Scientist: The target is a TetR family transcriptional regulator from Ruminococcus, possibly just one domain of it: MLDKGRCIMTNNIKQERRYRRTEALILNGLTTLLQQKSIKEITVRELADLVDINRSTFYLHYTDIYDLLEKTEQRLLQQLLDAVNQNWTLPETPKNFFAFLEQAFTILSENAQLCSALIGPNGDIAFLRNIEKMIREKGVQTLRSFAPRELREQDLQYAISFALAGCMGLIEHWLKNGCPETPTHMAELTLVLLREGTTSIGVPELAPHALH

The starting design is a 65-residue minibinder: MAFFILFFLPALFPLFSYRPDLSPDKIFEALINMALDILDDFGDSESTKQLKKFLRKKLKKRKKR

Modelled complex:
């Protein structure tokens, strides 16, 4: 029995699966090349050859390597936002911060090889440093009004820099080792280390003595 | 890119422990406004637009209360 509607639907499903499978192959190929060399050194020809597709097939999906990364980031970001929104409650509680961080670690673990490569020496290190700079500058502005008046602005900058570098170190080490701990464990560890490592300098009794 | 900004935002939450009198909803508002300010300086990529839309929606829902 051959149903015209069933044949059409089967072809559309097959084409969509092939399209998605090709995107997965391209991304896995990029991830492999990033283990070996910098993003700046990777060409479409090299990537297409590695995954055994025509360059024209690559261009059906992406305009260049950086477009591939941008579209991948869009997809990962949407996954994170969907997960966070599903569990977001009002009024907000400390559990919402924990859940957000837990979901972020989950997305990292699901994309561990790619994320490890992007934050490593073959990624865009200048971009990551620019993000750190922007967060430090705006973080000082935001937190200054909340911090004790006797806490020096310079020491607030150090606390923010410590928190950001500590988070990056935890992520890099965890991803490099294949994510042996759960996202829940990593979220707990991050918050505990950041709280204990940064808030002592804001306590007036401790901050004046510790920072002399 | 926008993904990493979102990832580090909650990591700054412990620094608000300087003000134990602040409710978590005030801390969320401060962090969301900071993130929007950063994103305004960052550029107009599709990821940036995605994140801004999400954050603005969260601010709007808070005002309904």
């Amino acid at each position: 029995m051959l149903d015209k509607g069933r044949c059409i639907m089967t072809n559309n499903i097959k084409q969509e699966r092939r399209y998605r499978r090709t995107e997965a192959l391209i991304l896995n190929g990029l991830t492999t090349l990033l283990q070996q060399k910098s993003i700046k050194e990777i060409t479409v020809r090299e990537l297409a050859d590695l995954v055994d597709i025509n360059r024209s097939t690559f261009y059906l999906h992406y305009t260049d390597i950086y477009d591939l990364l941008e579209k991948t980031e869009q997809r990962l970001l949407q996954q994170l936002l969907d997960a966070v929104n599903q569990n977001w409650t009002l009024p907000e509680t400390p559990k919402n911060f924990f859940a957000f961080l837990e979901q972020a670690f989950t997305i990292l673990s699901e994309n561990a090889q790619l994320c490890s490569a992007l934050i490593g020496p073959n990624g865009d290190i200048a971009f990551l440093r620019n993000i750190e700079k922007m967060i430090r500058e705006k973080g000082v502005q935001t937190l200054r009004s909340f911090a004790p008046r006797e806490l020096r602005e310079q020491d607030l900058q150090y606390a923010i820099s410590f928190a950001l570098a500590g988070c990056m170190g935890l992520i890099e080490h965890w991803l490099k080792n294949g994510c042996p701990e759960t996202p829940t464990h990593m979220a707990e560890l991050t918050l505990v280390l950041l709280r204990e490592g940064t808030t002592s300098i804001g306590v007036p009794e401790l901050a004046p003595h510790a920072l002399h | 890119m926008a993904f990493f900004i979102l990832f580090f935002l909650p990591a700054l939450f412990p620094l608000f422990s300087y003000r134990p009198d602040l409710s978590p909803d005030k801390i969320f508002e401060a962090l969301i406004n900071m993130a929007l300010d950063i994103l305004d300086d960052f550029g107009d990529s599709e990821s940036t637009k995605q994140l801004k839309k999400f954050l603005r929606k969260k601010l709007k829902k808070r005002k309904k209360r």

Where does it sit?

Colleague: Its first helix lies along a hydrophobic surface including target F100, L108, I135 and L164. The second meets F97, M134 and K138, and the third runs from E70 to E92. Residues numbered 70 and above are the target's, and lower numbers are the binder's. Every structure and effect on binding here is a computed prediction, with nothing measured.

Scientist: The opening round makes A30R in helix 2 and F54Q in helix 3. A30 touches target F146, while F54 rests on L81 and N85. What happens?

Colleague: Predicted affinity falls sharply, and the model finds no convincing placement. Both mutations put polar groups beside hydrophobic residues, so either could be responsible. The starting design remains the baseline.

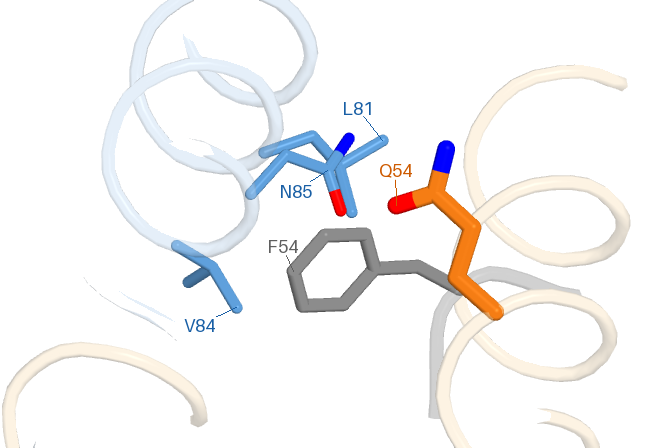
F54Q near target L81, V84 and N85, with the old side chain gray, the new one orange and target residues blue. In every panel, a dashed line is a polar contact in that particular model; the description keeps to bonds found in a majority of the models.

Scientist: What about F8Y, R19V and I38V? F8 in helix 1 contacts I135, L164, C167 and M168, loop residue R19 meets F146, and I38 in helix 2 touches M134, I135 and K138.

Colleague: The trio is predicted to bind better and becomes the baseline. Y8 trades C167 for I131 and E132, while both valines keep their predecessors' partners. Tyrosine may suit a greasy patch bordered by glutamate, though the credit cannot be divided.

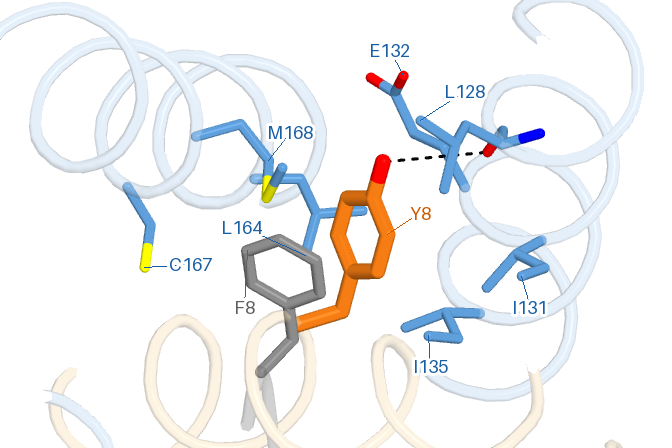
F8Y among target I131, E132, I135, L164 and M168.

Scientist: Next are F16E and R62S. F16 in helix 1 lies against T142, L143 and F146, and R62 in helix 3 forms a salt bridge with E92.

Colleague: This variant comes out far behind in the prediction and is dropped. E16 pairs with R195 but gives up the ring's contacts, and S62 has no lasting partner. The new salt bridge apparently cannot repay the lost packing and the old bridge.

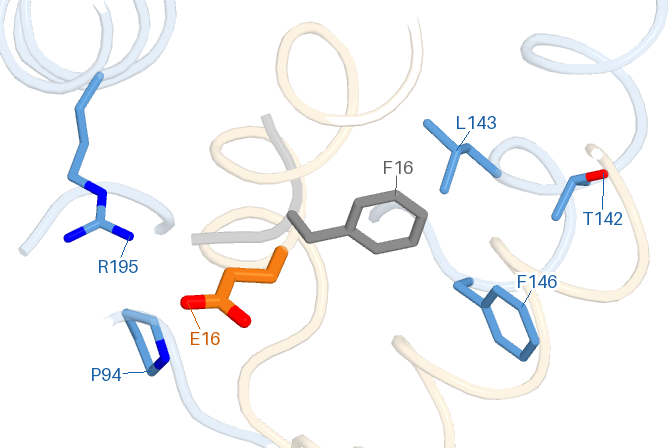
F16E with target T142, L143, F146 and R195.

Scientist: And A2V with F42L? A2 in helix 1 has no consistent contact in the baseline, while F42 in helix 2 touches F127, I131 and M134.

Colleague: Predicted binding is improved, so both carry forward. V2's backbone hydrogen-bonds to E73, and L42 keeps the same partners. Elsewhere, binder I32 picks up W88. The pair may let the helices settle more snugly.

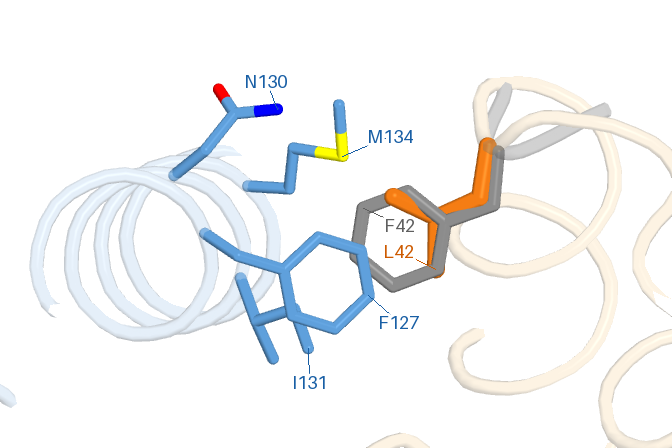
F42L beside target F127, I131 and M134.

Scientist: Take M1F and L6R. The terminal M1 touches L118, D124, F127 and L128, with a backbone hydrogen bond to E73. L6 in helix 1 sits on L80 and F100.

Colleague: They are predicted to be very harmful together, leaving no reliable pose, and are discarded. Burying arginine's charge among hydrophobic residues is a plausible cause, although the rigid ring at position 1 could also interfere.

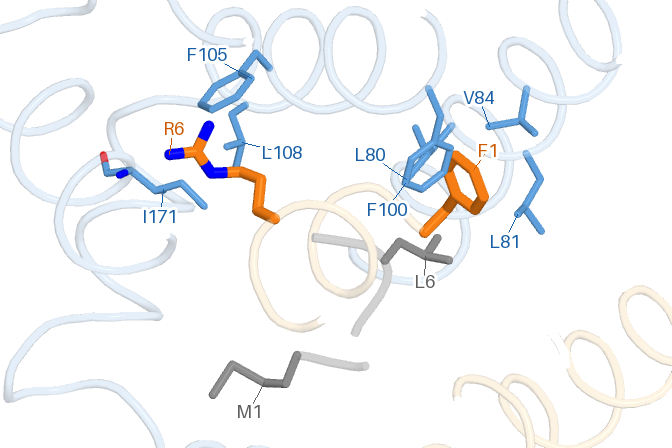
M1F and L6R overlaid on the earlier pose, with target L80, F100, L108 and I171.

Scientist: How do I5R and F28Y fare? I5 in helix 1 touches I131, and F28 in helix 2 nestles among W88, E92, N96 and F97.

Colleague: Predicted affinity falls steeply, with no trustworthy arrangement, so the baseline stands. Arginine may be poorly accommodated beside I131, or the added hydroxyl may crowd the site around position 28.

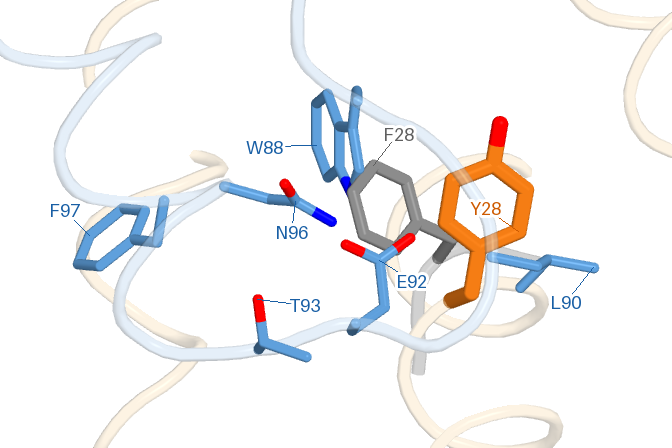
F28Y among target W88, E92, N96 and F97.

Scientist: This round combines I5V, L12E and L22E. In helix 1, I5 meets I131 and L12 meets I160 and L164. Loop residue L22 touches F146.

Colleague: The combination is predicted to bind far worse and is set aside. Its position on the target is uncertain. I suspect L12E, since a carboxylate between aliphatic side chains loses water without gaining a partner, but nothing isolates it.

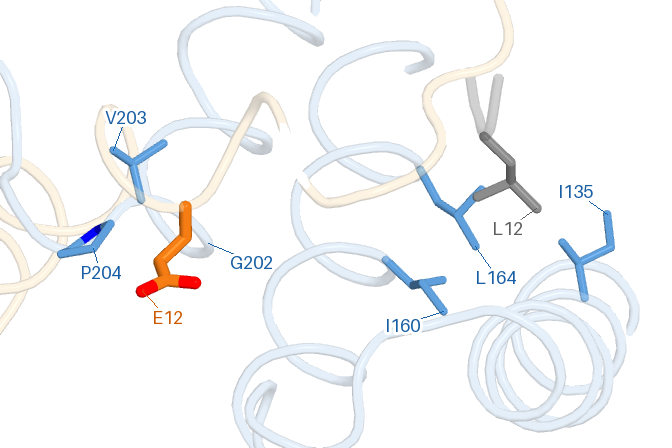
L12E overlaid on the earlier pose, near target I135, I160 and L164.

Scientist: What of F7Y and E46P? F7 in helix 1 contacts A104, L108 and I171. E46, at the start of helix 3, touches Q74 and hydrogen-bonds to E70 through its backbone.

Colleague: That pair comes out ahead in the prediction and joins the baseline. Y7 lies against L101, F105, C167 and I171, hydrogen-bonding to C167's backbone. P46 rests on E70 and Q74. The hydroxyl may anchor the ring, while proline suits a helix start and removes a negative charge near E70. Either could contribute.

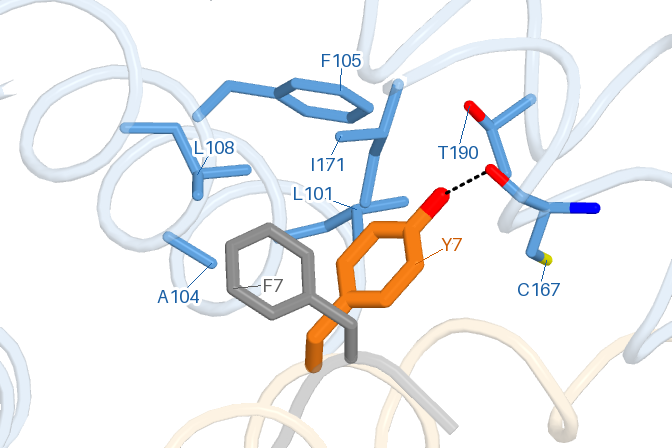
F7Y with target L101, F105, C167 and I171.

Scientist: Then come I27V and S45T. I27 in helix 2 leans on F97, and loop residue S45 only grazes E70.

Colleague: Predicted binding is essentially unchanged, and neither is kept. V27 still reaches F97 and T45 remains marginal, so these conservative mutations seem to alter little.

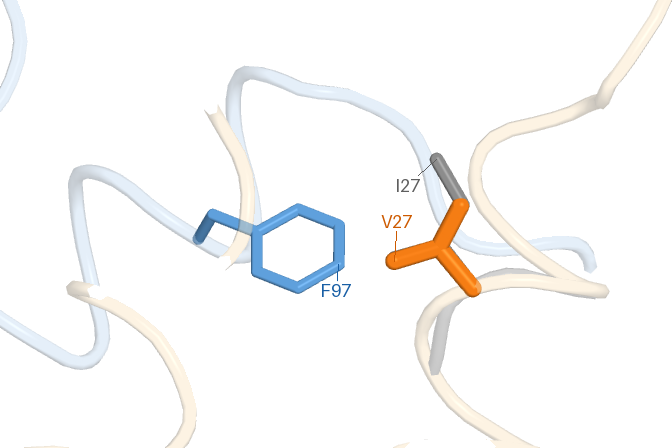
I27V beside target F97.

Scientist: Consider F13H, L15F and L22E. In helix 1, F13 touches P94 and F97, and L15 touches I160, A163 and T198. L22 lies on F146.

Colleague: Predicted binding is greatly reduced, so the baseline holds. H13 keeps only F97, F15 adds L143 and A159, and E22 stays against F146. Binder L6 loses L77, and L9 loses F100. More polar residues at 13 and 22 might matter, but the contacts do not clearly explain so large a drop.

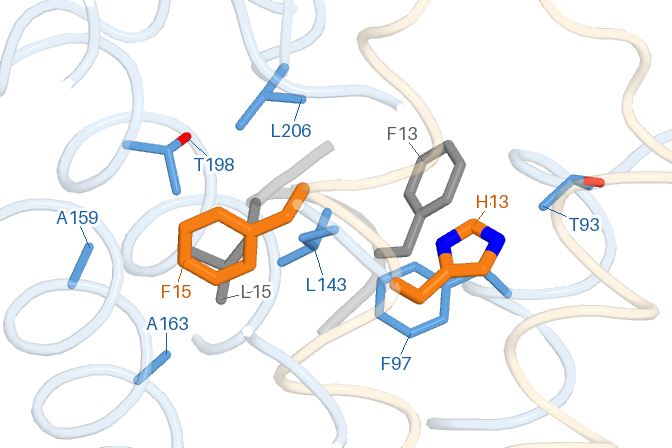
L15F and F13H with target F97, L143, A159, A163 and T198.

Scientist: Suppose F13H and L15F come with P10A instead. P10 in helix 1 contacts F97, F100 and L101.

Colleague: This set is predicted to be harmless, though without a gain it is not adopted. A10 loses L101, H13 again keeps F97, and F15 reaches L143 and A159 while losing T198. The previous drop may therefore involve L22E, or alanine may help the helix accommodate the other two mutations.

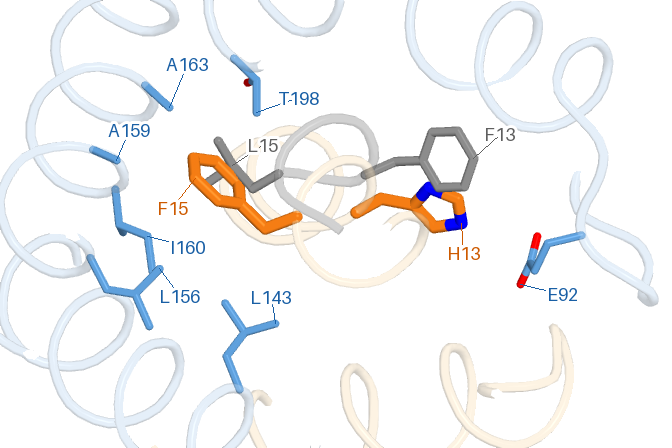
L15F and F13H with target L143, A159, I160 and A163.

Scientist: How about L6V and D41E? L6 now touches L77, L80, L81 and F100. D41 in helix 2 meets M134 and forms a salt bridge with K138.

Colleague: Predicted affinity holds about level, and the baseline stays. V6 loses only L81, and E41 preserves both interactions. Keeping each position's chemical character probably suffices here.

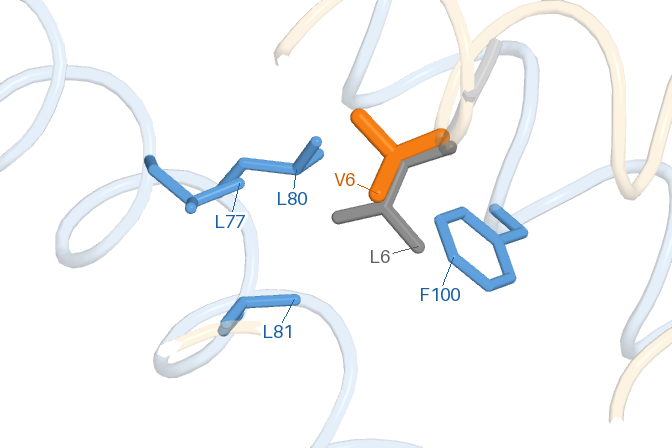
L6V among target L77, L80, L81 and F100.

Scientist: And L9M with P46Q? L9 in helix 1 touches F100, while P46 meets E70 and Q74.

Colleague: The variant comes out roughly even in the prediction and is not retained. M9 keeps F100, and Q46 keeps only Q74. Proline itself seems dispensable at 46.

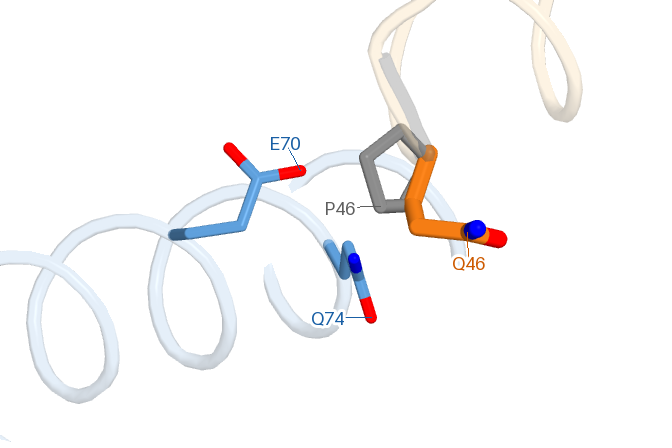
P46Q near target E70 and Q74.

Scientist: What do D41F and L42F do? D41 has M134 and the K138 salt bridge, while L42 currently touches I131 and M134.

Colleague: Predicted binding is much the same, so neither carries forward. F41 keeps M134 but forfeits the bridge, and F42 adds F127 and N130. The extra packing may offset that loss, or the bridge may contribute little.

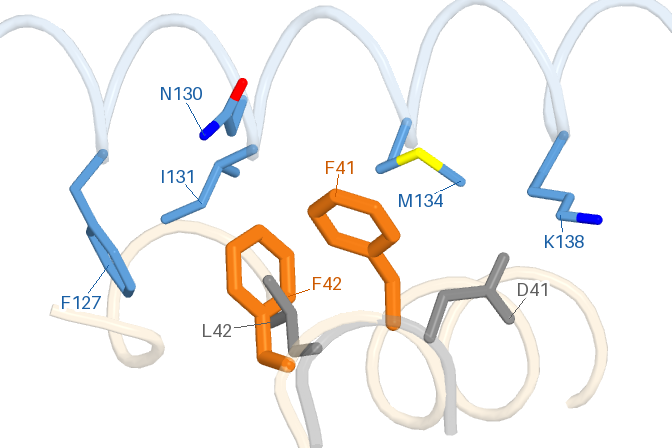
L42F and D41F with target F127, N130, I131, M134 and K138.

Scientist: Now Y7F, P20T and L22E. Y7 has its hydrophobic partners and the hydrogen bond to C167. In the loop, P20 has no regular contact and L22 touches F146.

Colleague: Together they are predicted to be neutral, leaving the baseline in place. F7 loses the hydrogen bond and F105 but gains A104 and L108. T20 and E22 both touch F146. The hydroxyl thus appears optional in this setting, and L22E is not always damaging.

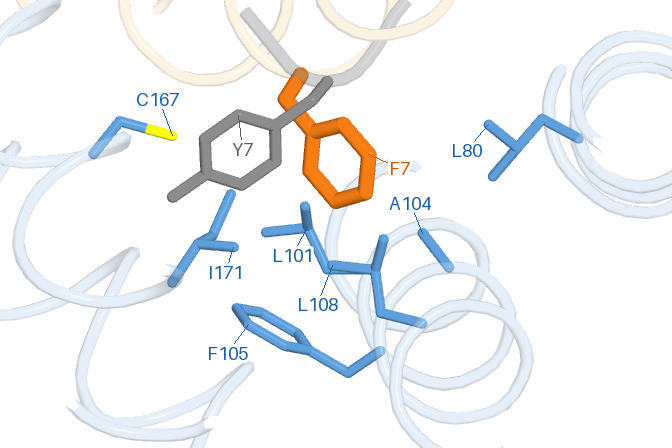
Y7F among target L101, A104, L108, C167 and I171.

Scientist: Which design is best overall?

Colleague: The one carrying A2V, F7Y, F8Y, R19V, I38V, F42L and E46P. It is predicted to bind far better than the start, with a confidently modelled interface: MVFFILYYLPALFPLFSYVPDLSPDKIFEALINMALDVLDDLGDSPSTKQLKKFLRKKLKKRKKR

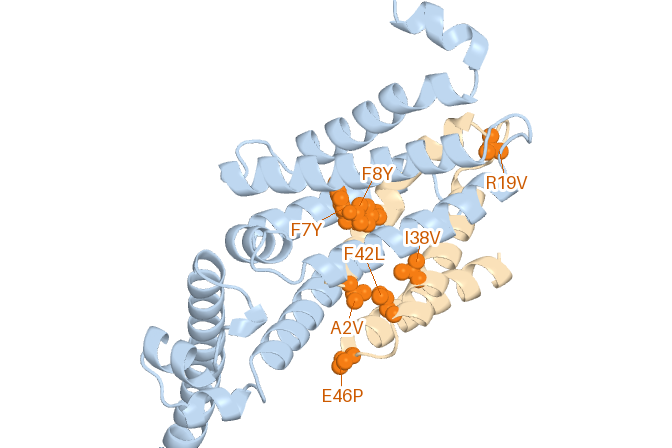
The final complex, with the target pale blue, the binder pale orange and side chains differing from the start as orange spheres.

Scientist: So what does this target want from a binder?

Colleague: The predictions favor a largely hydrophobic first helix, with aromatics at binder positions 3, 4, 7, 8 and 16 and an aliphatic residue at 6. Tyrosine suits 7 and 8, where it can hydrogen-bond to target C167's backbone and E132, although phenylalanine can serve at 7. The favored design also keeps F28 and F54 against target W88, nonpolar residues at 38 and 42 against M134, and polar links from S47, Q50, K58 and R62 to E70, Q78, N85 and E92. Positions 9, 27, 41, 45 and 46 tolerate some variation.

The predictions argue against new charges at 5, 6, 12, 16 or 30, and against making 28 or 54 more polar. Those mutations all came with others, so each is a warning rather than an established cause.